# Side-chain swaps in a minibinder against CheD

The target was the chemoreceptor glutamine deamidase CheD from Thermodesulfobacteriota.

Target sequence: MIVEKGQFQITNSKGEILETEALGSCVALVARDREAGIYGLWIFVLPAERILTKRVPGTTSMFFASEGIDEFLNSLEEAGVSRERLEFFVAGGARFLEAPTIFDLGGVNTSMIRKLLRDRNLSLKGERCGLPFPCRVKINPKGDEIIFKISGEEEEKW

Starting minibinder sequence: NDEEVEEIAALLEQIGTLGMDEENFFDALIEVAKLIFPDDDDDDDDDIEELKEFRKKFEGMSPEKRARFWEFINSIFEDIYSVLAAQ

Predicted starting complex, target first:
């Protein structure tokens, strides 16, 4: 199952594979409760709703890191996750280092999710952000595999 | 409102059509950024100066690197547009 921008999905050890399309400046937040065999994958686009000059009615909070994180966490708990066991991983937030800072959306997204997790006493176990090319994330719950793919062929397991 | 969404869409289409080193690309970029990022506690002059410096770097880039920058920028504006157009 492909998880879309501004959406999340939760799966378990007998559930479907979750995966992203290419992540540019968007960030994927991965959550794992290894004992419960529960995995979450959420893709957000912007750090906060207030960053937009004009509010667009009907836009889901899940597009925004600060507005969406608690719904993601609450849904994991409803699925049977224990916050004490949760492991977090982030990927995406691509950067073009020569670009003006006003286009460093990837950096801002990454900084925001780090802050949101820290404020909740949650810590990252792994992070692959800020690379100058797109990446992808795949969760295979049956094998307890979280796979990070960089631009074509490089794979990394968490 | 619908008029502001149409204005943003027109700017993104214009940028996408030009796609290149047109003199107005950076001006259009500033206008879109102003619509999307309202919390600018500094003068617009700082943002403009950063864009002028980047324009010089961009003109010195290889065609391949300029194409990668364009893909990067398009990706950002497509993402922002998808959020603004979500109903």
């Amino acid at each position: 199952m492909i998880v879309e921008k501004g959406q999340f999905q939760i799966t378990n050890s007998k559930g479907e594979i979750l995966e992203t399309e290419a992540l540019g400046s968007c960030v994927a937040l991965v959550a794992r409760d290894r004992e419960a065999g529960i995995y979450g994958l959420w893709i957000f686009v912007l750090p906060a709703e207030r960053i937009l000059t004009k509010r667009v009615p009907g836009t889901t909070s899940m597009f925004f890191a600060s507005e969406g994180i608690d719904e993601f966490l609450n849904s994991l708990e409803e699925a049977g996750v224990s916050r004490e066991r949760l492991e977090f991983f982030v990927a995406g937030g691509a950067r073009f280092l020569e670009a003006p800072t006003i286009f460093d959306l990837g950096g801002v997204n990454t900084s925001m999710i780090r802050k949101l997790l820290r404020d909740r006493n949650l810590s990252l176990k792994g992070e692959r952000c800020g690379l100058p090319f797109p990446c992808r994330v795949k969760i295979n719950p049956k094998g307890d595999e979280i796979i990070f793919k960089i631009s074509g062929e490089e794979e990394e397991k968490w | 409102n619908d008029e502001e969404v149409e204005e943003i869409a027109a700017l993104l289409e214009q940028i996408g059509t030009l796609g290149m080193d047109e003199e107005n690309f950076f001006d259009a970029l500033i206008e879109v950024a102003k619509l999307i990022f309202p919390d600018d506690d500094d003068d617009d002059d700082d943002d403009i100066e950063e864009l002028k410096e980047f324009r010089k770097k961009f003109e010195g880039m290889s065609p391949e690197k300029r194409a990668r920058f364009w893909e990067f920028i398009n990706s950002i504006f497509e993402d922002i547009y998808s959020v603004l157009a979500a109903q």

Every structure and outcome described here was predicted, and none was measured.

## 1. p.Asp39Gly

The swap p.Asp39Gly left predicted binding about the same, so the starting design remained the parent sequence, the best so far. Neither residue made steady contact with CheD from this binder loop, which probably explains why losing the charge mattered little.

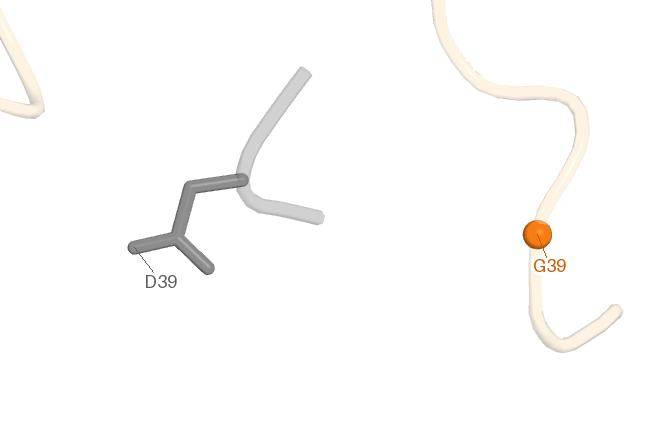
The p.Asp39Gly site, old residue in gray and new in orange; target residues, blue in close-ups, are too distant to appear. Only one of the repeated predictions is pictured each time, with dashes for its possible hydrogen bonds; some don't hold up in repeat predictions, and the text doesn't count them.

## 2. p.Leu29Phe

With p.Leu29Phe, in helix 2, predicted binding was weaker, and the swap was dropped. Leucine had rested against target Phe103, while phenylalanine also reached Ile102. However, binder Phe77 lost target Phe103 and binder Glu4 lost target Lys54, suggesting that the larger ring disturbed existing packing.

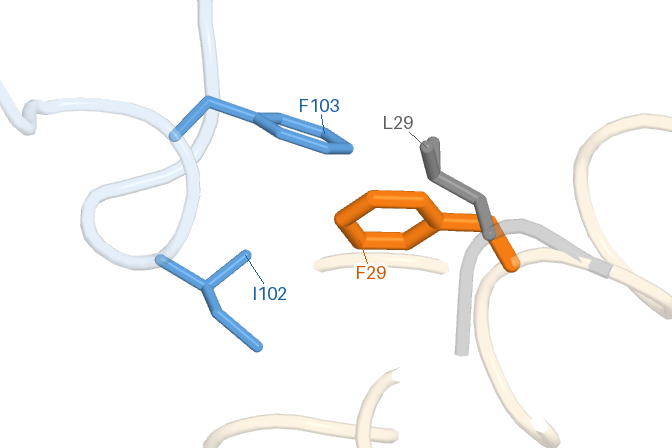
The swap p.Leu29Phe beside target Ile102 and Phe103.

## 3. p.Phe72His

In helix 4, p.Phe72His came out level in the prediction and was not kept. Histidine preserved the contacts with target Arg95 and Phe96, and binder Phe54 also reached Phe96. A more polar ring apparently served equally well.

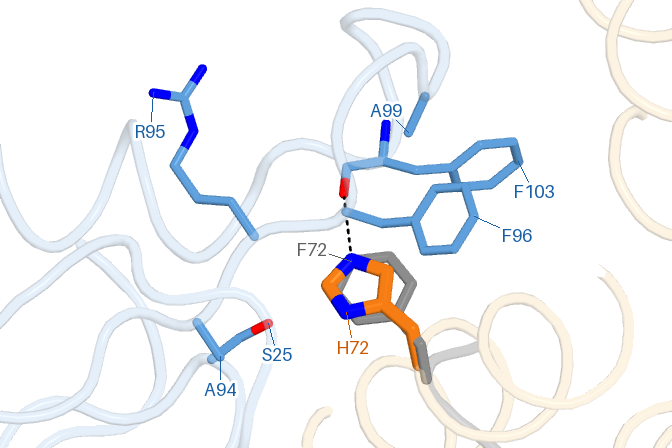
The swap p.Phe72His with target residues including Arg95, Phe96 and Phe103.

## 4. p.Asp47Ser, p.Glu50Ala and p.Phe69Val

Together, p.Asp47Ser, p.Glu50Ala and p.Phe69Val were predicted to destabilize the complex and were discarded. Binder Ser47 (helix 3) still touched target Ile102, and Val69 (helix 4) still touched target Phe96. Alanine at binder position 50, however, lost glutamate's packing against target Pro100 and Thr101 and its hydrogen bonds to Thr101. That loss was a plausible cause, though never isolated.

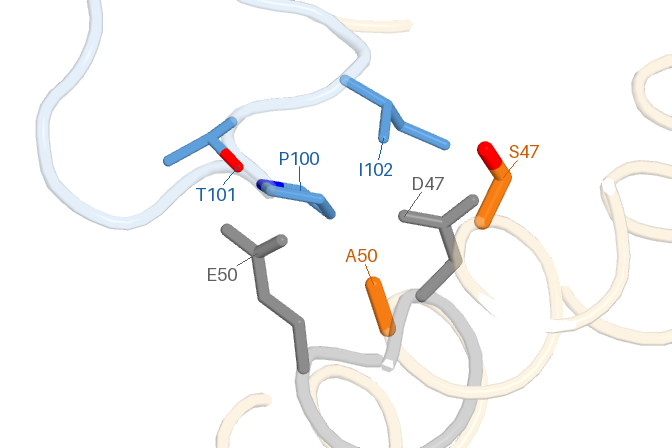
The swaps p.Glu50Ala and p.Asp47Ser near target Pro100, Thr101 and Ile102.

## 5. p.Ile76Leu

Predicted binding hardly changed with p.Ile76Leu, in helix 4, and the parent sequence stood. Leucine settled against target Phe103 and Leu105, which isoleucine had only grazed, but binder Leu51 lost target Ile102. The changes may have cancelled.

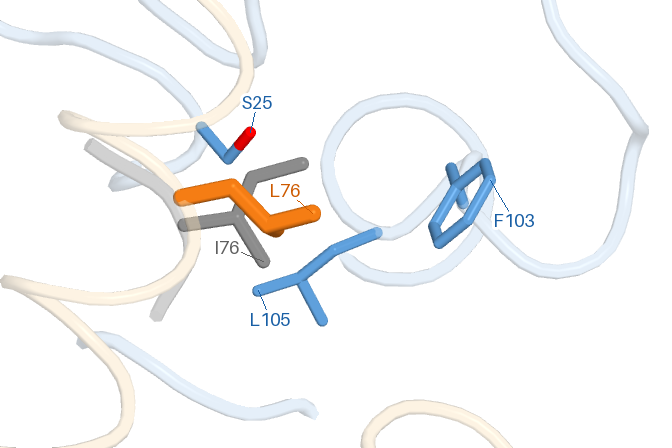
The swap p.Ile76Leu among target Ser25, Phe103 and Leu105.

## 6. p.Pro38Leu

The swap p.Pro38Leu came out ahead in the prediction and entered the parent sequence. In the loop after helix 2, proline had lain against target Ile51, Leu52 and Thr53. Leucine instead met target Ile102 and hydrogen-bonded to Thr53 through its backbone. Binder Ile36 gained a backbone hydrogen bond to that threonine, while binder Phe37 and Phe72 reached target Phe103 and Ala99, respectively. Removing proline's rigid ring may have let the loop settle more favorably.

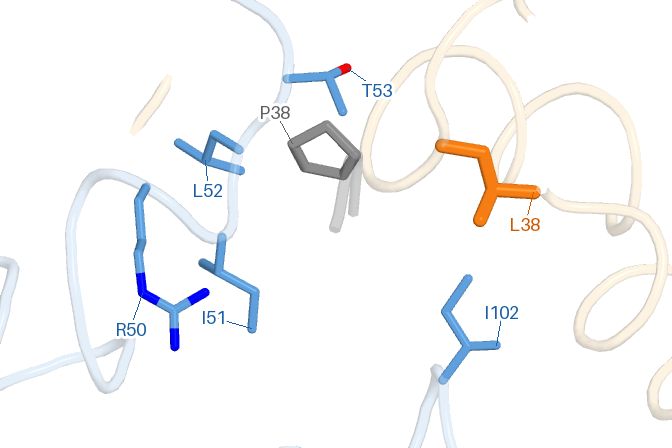
The swap p.Pro38Leu with target Arg50 through Thr53 and Ile102.

## 7. p.Ala33Thr

Predicted binding was stronger with p.Ala33Thr, which was carried forward. From helix 2, alanine had only brushed target Ile102 and Phe103, whereas threonine packed against Ile102, possibly filling a small gap. Binder Asp47 also gained contact with target Ile102, and binder Phe72 with target Phe103, although binder Phe37, Leu51 and Met61 gave up contacts.

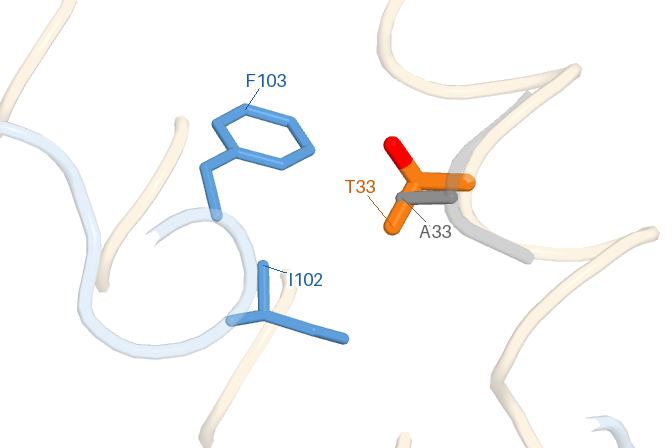
The swap p.Ala33Thr facing target Ile102 and Phe103.

## 8. p.Val5Ile, p.Ser82Ile and p.Ala86Ser

Combining p.Val5Ile, p.Ser82Ile and p.Ala86Ser was predicted to stabilize the complex, and all three joined the parent sequence. In helix 1, Ile5 reached target Val56, where valine had made no steady contact. In helix 4, Ile82 packed against target Phe63, which serine had scarcely touched. Binder Ser86 kept alanine's contact with that ring, and binder Asp79 gained packing against target Lys5. Added hydrophobic contact seemed the likely benefit, but no swap could be credited individually.

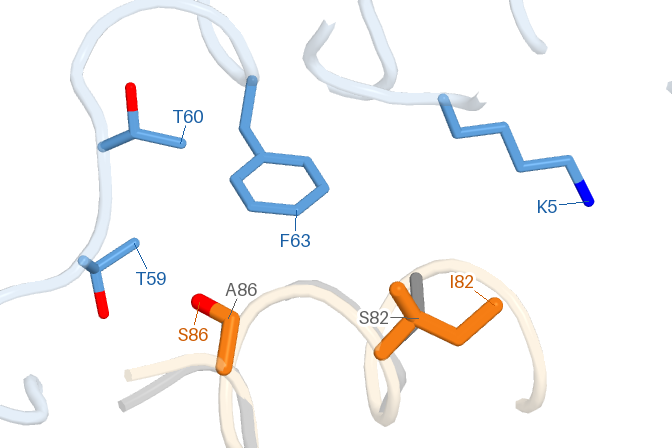
The swaps p.Ala86Ser and p.Ser82Ile near target Lys5, Thr59, Thr60 and Phe63.

## 9. p.Val83Ile

The helix 4 swap p.Val83Ile made little difference to predicted binding and was set aside. Isoleucine retained target Val45, Phe63 and Phe64 and added Leu46. Perhaps offsetting this, binder Phe69 lost target Pro100 and binder Ile80 lost target Leu105.

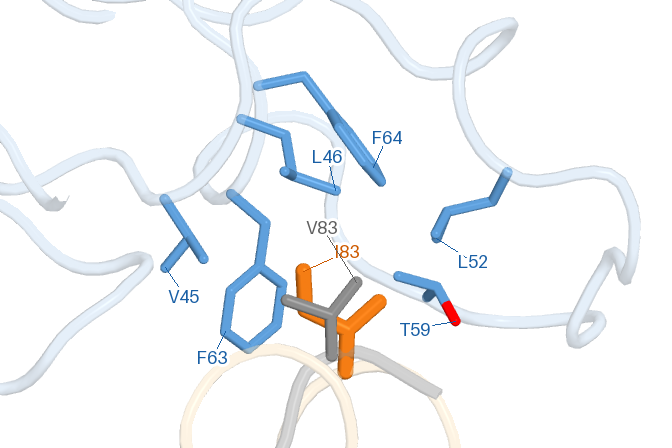
The swap p.Val83Ile with target residues including Val45, Leu46, Phe63 and Phe64.

## 10. p.Glu4Gln, p.Leu38Asn and p.Phe54Gln

This step, combining p.Glu4Gln, p.Leu38Asn and p.Phe54Gln, came out far behind in the prediction and was rejected. Neutral Gln4, in helix 1, lost the salt bridge to target Lys54. Binder Asn38 left target Ile102 for Ile51 and Thr53, hydrogen-bonding to the backbone of target Arg50 and Ile51, and binder Thr33 lost Ile102 too. In helix 3, Gln54 traded packing against target Glu98 for a hydrogen bond to its backbone. The new polar contacts apparently could not repay the losses, though each swap's share remained unknown.

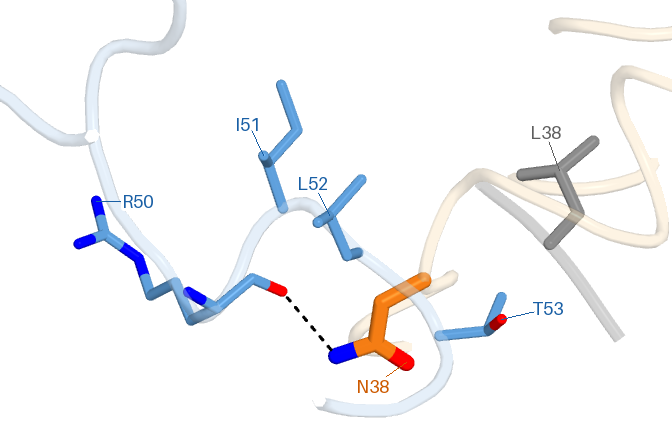
The swap p.Leu38Asn alongside target Arg50 through Thr53.

## 11. p.Lys52Arg

The prediction was essentially unmoved by p.Lys52Arg, which was not retained. Neither basic side chain engaged CheD steadily from this helix 3 position.

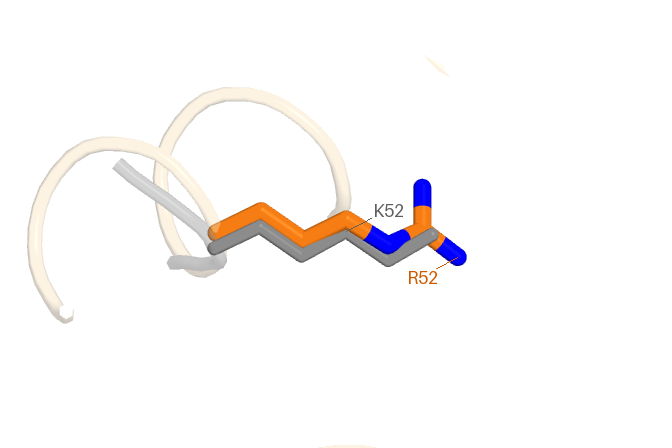
The swap p.Lys52Arg, with no target residue near enough to draw.

## 12. p.Ile80Phe

Introducing p.Ile80Phe into helix 4 made predicted binding much weaker, so isoleucine stayed. The ring kept target Leu105 and added Leu46 and Leu52. Despite further gains elsewhere, binder Phe37, Leu38 and Phe69 lost target Ile51, Ile102 and Pro100, respectively. The extra bulk may have pushed the surfaces out of register.

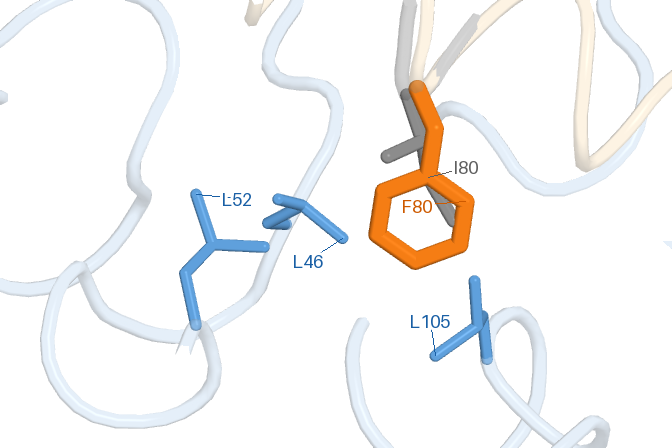
The swap p.Ile80Phe among target Leu46, Leu52 and Leu105.

## 13. p.Leu12Ile

With p.Leu12Ile, predicted binding roughly matched that of the parent sequence, which was retained. Neither isomer held a target contact from helix 1, and binder Ile80 lost target Leu105 without evident cost.

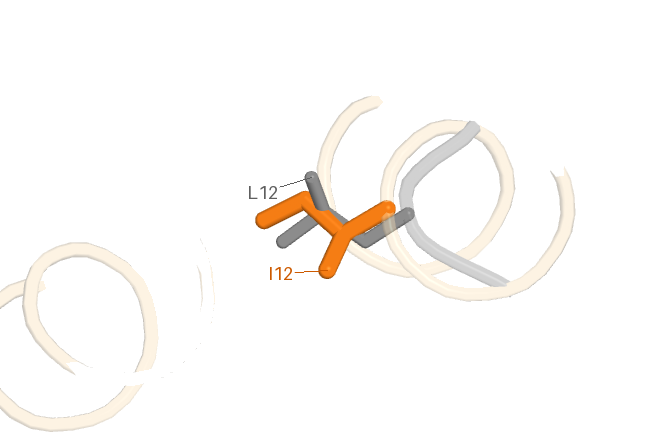
The swap p.Leu12Ile, with no target residue within drawing distance.

## 14. p.Leu38Phe, p.Phe54Val and p.Val83Ala

The swaps p.Leu38Phe, p.Phe54Val and p.Val83Ala were predicted to destabilize the complex severely and were abandoned. Previously, binder Leu38 had touched target Ile102, Phe54 target Glu98 and Pro100, and Val83 target Val45, Phe63 and Phe64. The variant could not be placed reliably on CheD, so its contacts offered no explanation.

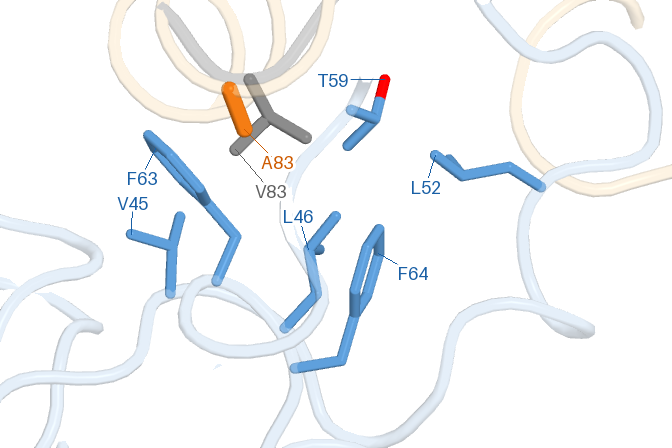
The swap p.Val83Ala with target residues including Val45, Phe63 and Phe64.

## 15. p.Phe54Tyr

In helix 3, p.Phe54Tyr came out neither ahead nor behind in the prediction and was not adopted. Tyrosine kept target Pro100, added Ala99 and hydrogen-bonded to the Glu98 backbone. The salt bridge to target Glu98 passed from binder Lys65 to Lys57, and binder Leu38 lost target Ile102, suggesting a roughly even exchange overall.

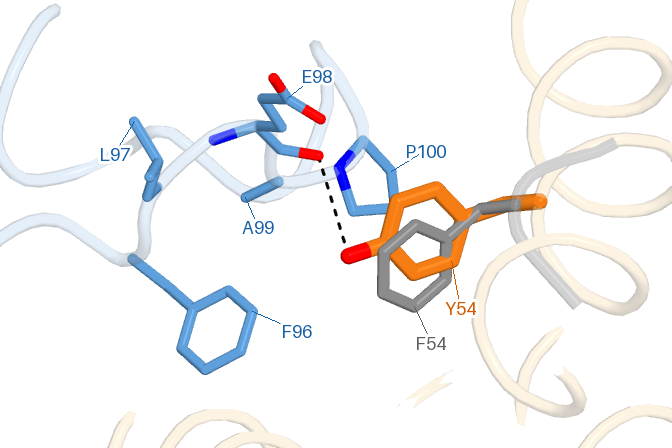
The swap p.Phe54Tyr beside target Phe96 through Pro100.

## 16. p.Asn1Ser, p.Lys65Trp and p.Leu84Phe

A design carrying p.Asn1Ser, p.Lys65Trp and p.Leu84Phe fell behind in the prediction and was dropped. Binder position 1 had no steady target contact either way. In helix 4, Phe84 packed against target Leu52 and Val56, which leucine had merely skimmed, while Trp65 kept target Phe96 but lost the salt bridge to Glu98. That loss may have mattered, but binder Lys57 formed a replacement bridge, leaving the cause uncertain.

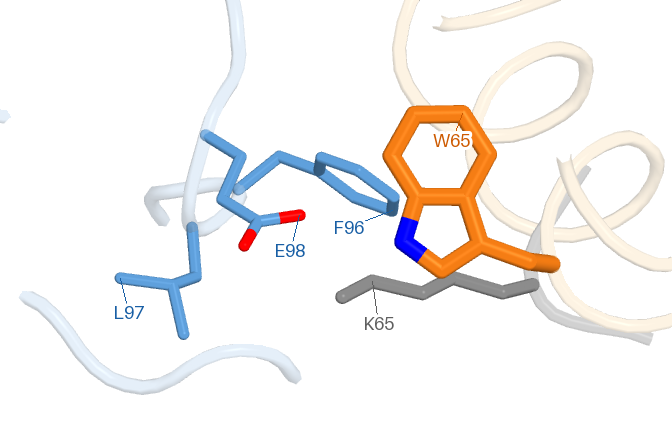
The swap p.Lys65Trp near target Phe96, Leu97 and Glu98.

## The final design and what the predictions favored

The best design came from step 8 and carried p.Val5Ile, p.Ala33Thr, p.Pro38Leu, p.Ser82Ile and p.Ala86Ser. Its predicted binding was far stronger than that of the starting design, and its interface was modelled with confidence.

Final sequence: NDEEIEEIAALLEQIGTLGMDEENFFDALIEVTKLIFLDDDDDDDDDIEELKEFRKKFEGMSPEKRARFWEFINSIFEDIYIVLASQ

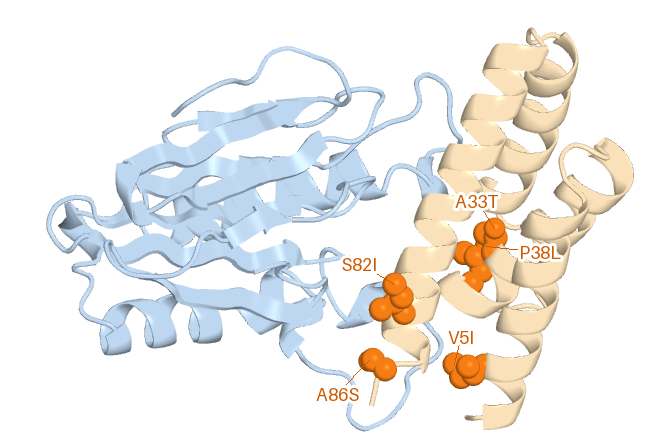
The final complex, with CheD in pale blue, the binder in pale orange and side chains changed from the start as orange spheres.

The predictions favored broad, largely nonpolar coverage of target Ile102, Phe103 and Leu105, supplied by binder Leu29, Thr33, Phe37, Leu38, Leu51 and helix 4. Leucine at 38 and threonine at 33 each helped as single swaps. Around target Val56 and Phe63, branched aliphatic side chains appeared suitable at binder positions 5, 82 and 83, although Ile5 and Ile82 were tested only together with Ser86. Along target Arg95 to Pro100, the binder presented rings at 54, 69 and 72, with tyrosine tolerated at 54 and histidine at 72.

The favored design also kept salt bridges from binder Glu4, Lys65 and Asp79 to target Lys54, Glu98 and Lys5, respectively. Hydrogen bonds joined binder Glu50 to target Thr101, and the backbone of binder Leu35 and Ile36 to target Thr53.

The predictions argued against phenylalanine at binder position 29 and especially at 80. On the less direct evidence of combined swaps, they also discouraged removing the charged side chains at 4, 50 and 65, replacing Leu38, or shrinking residues 54 and 83. Larger side chains that gained local contacts while displacing others often brought no predicted benefit.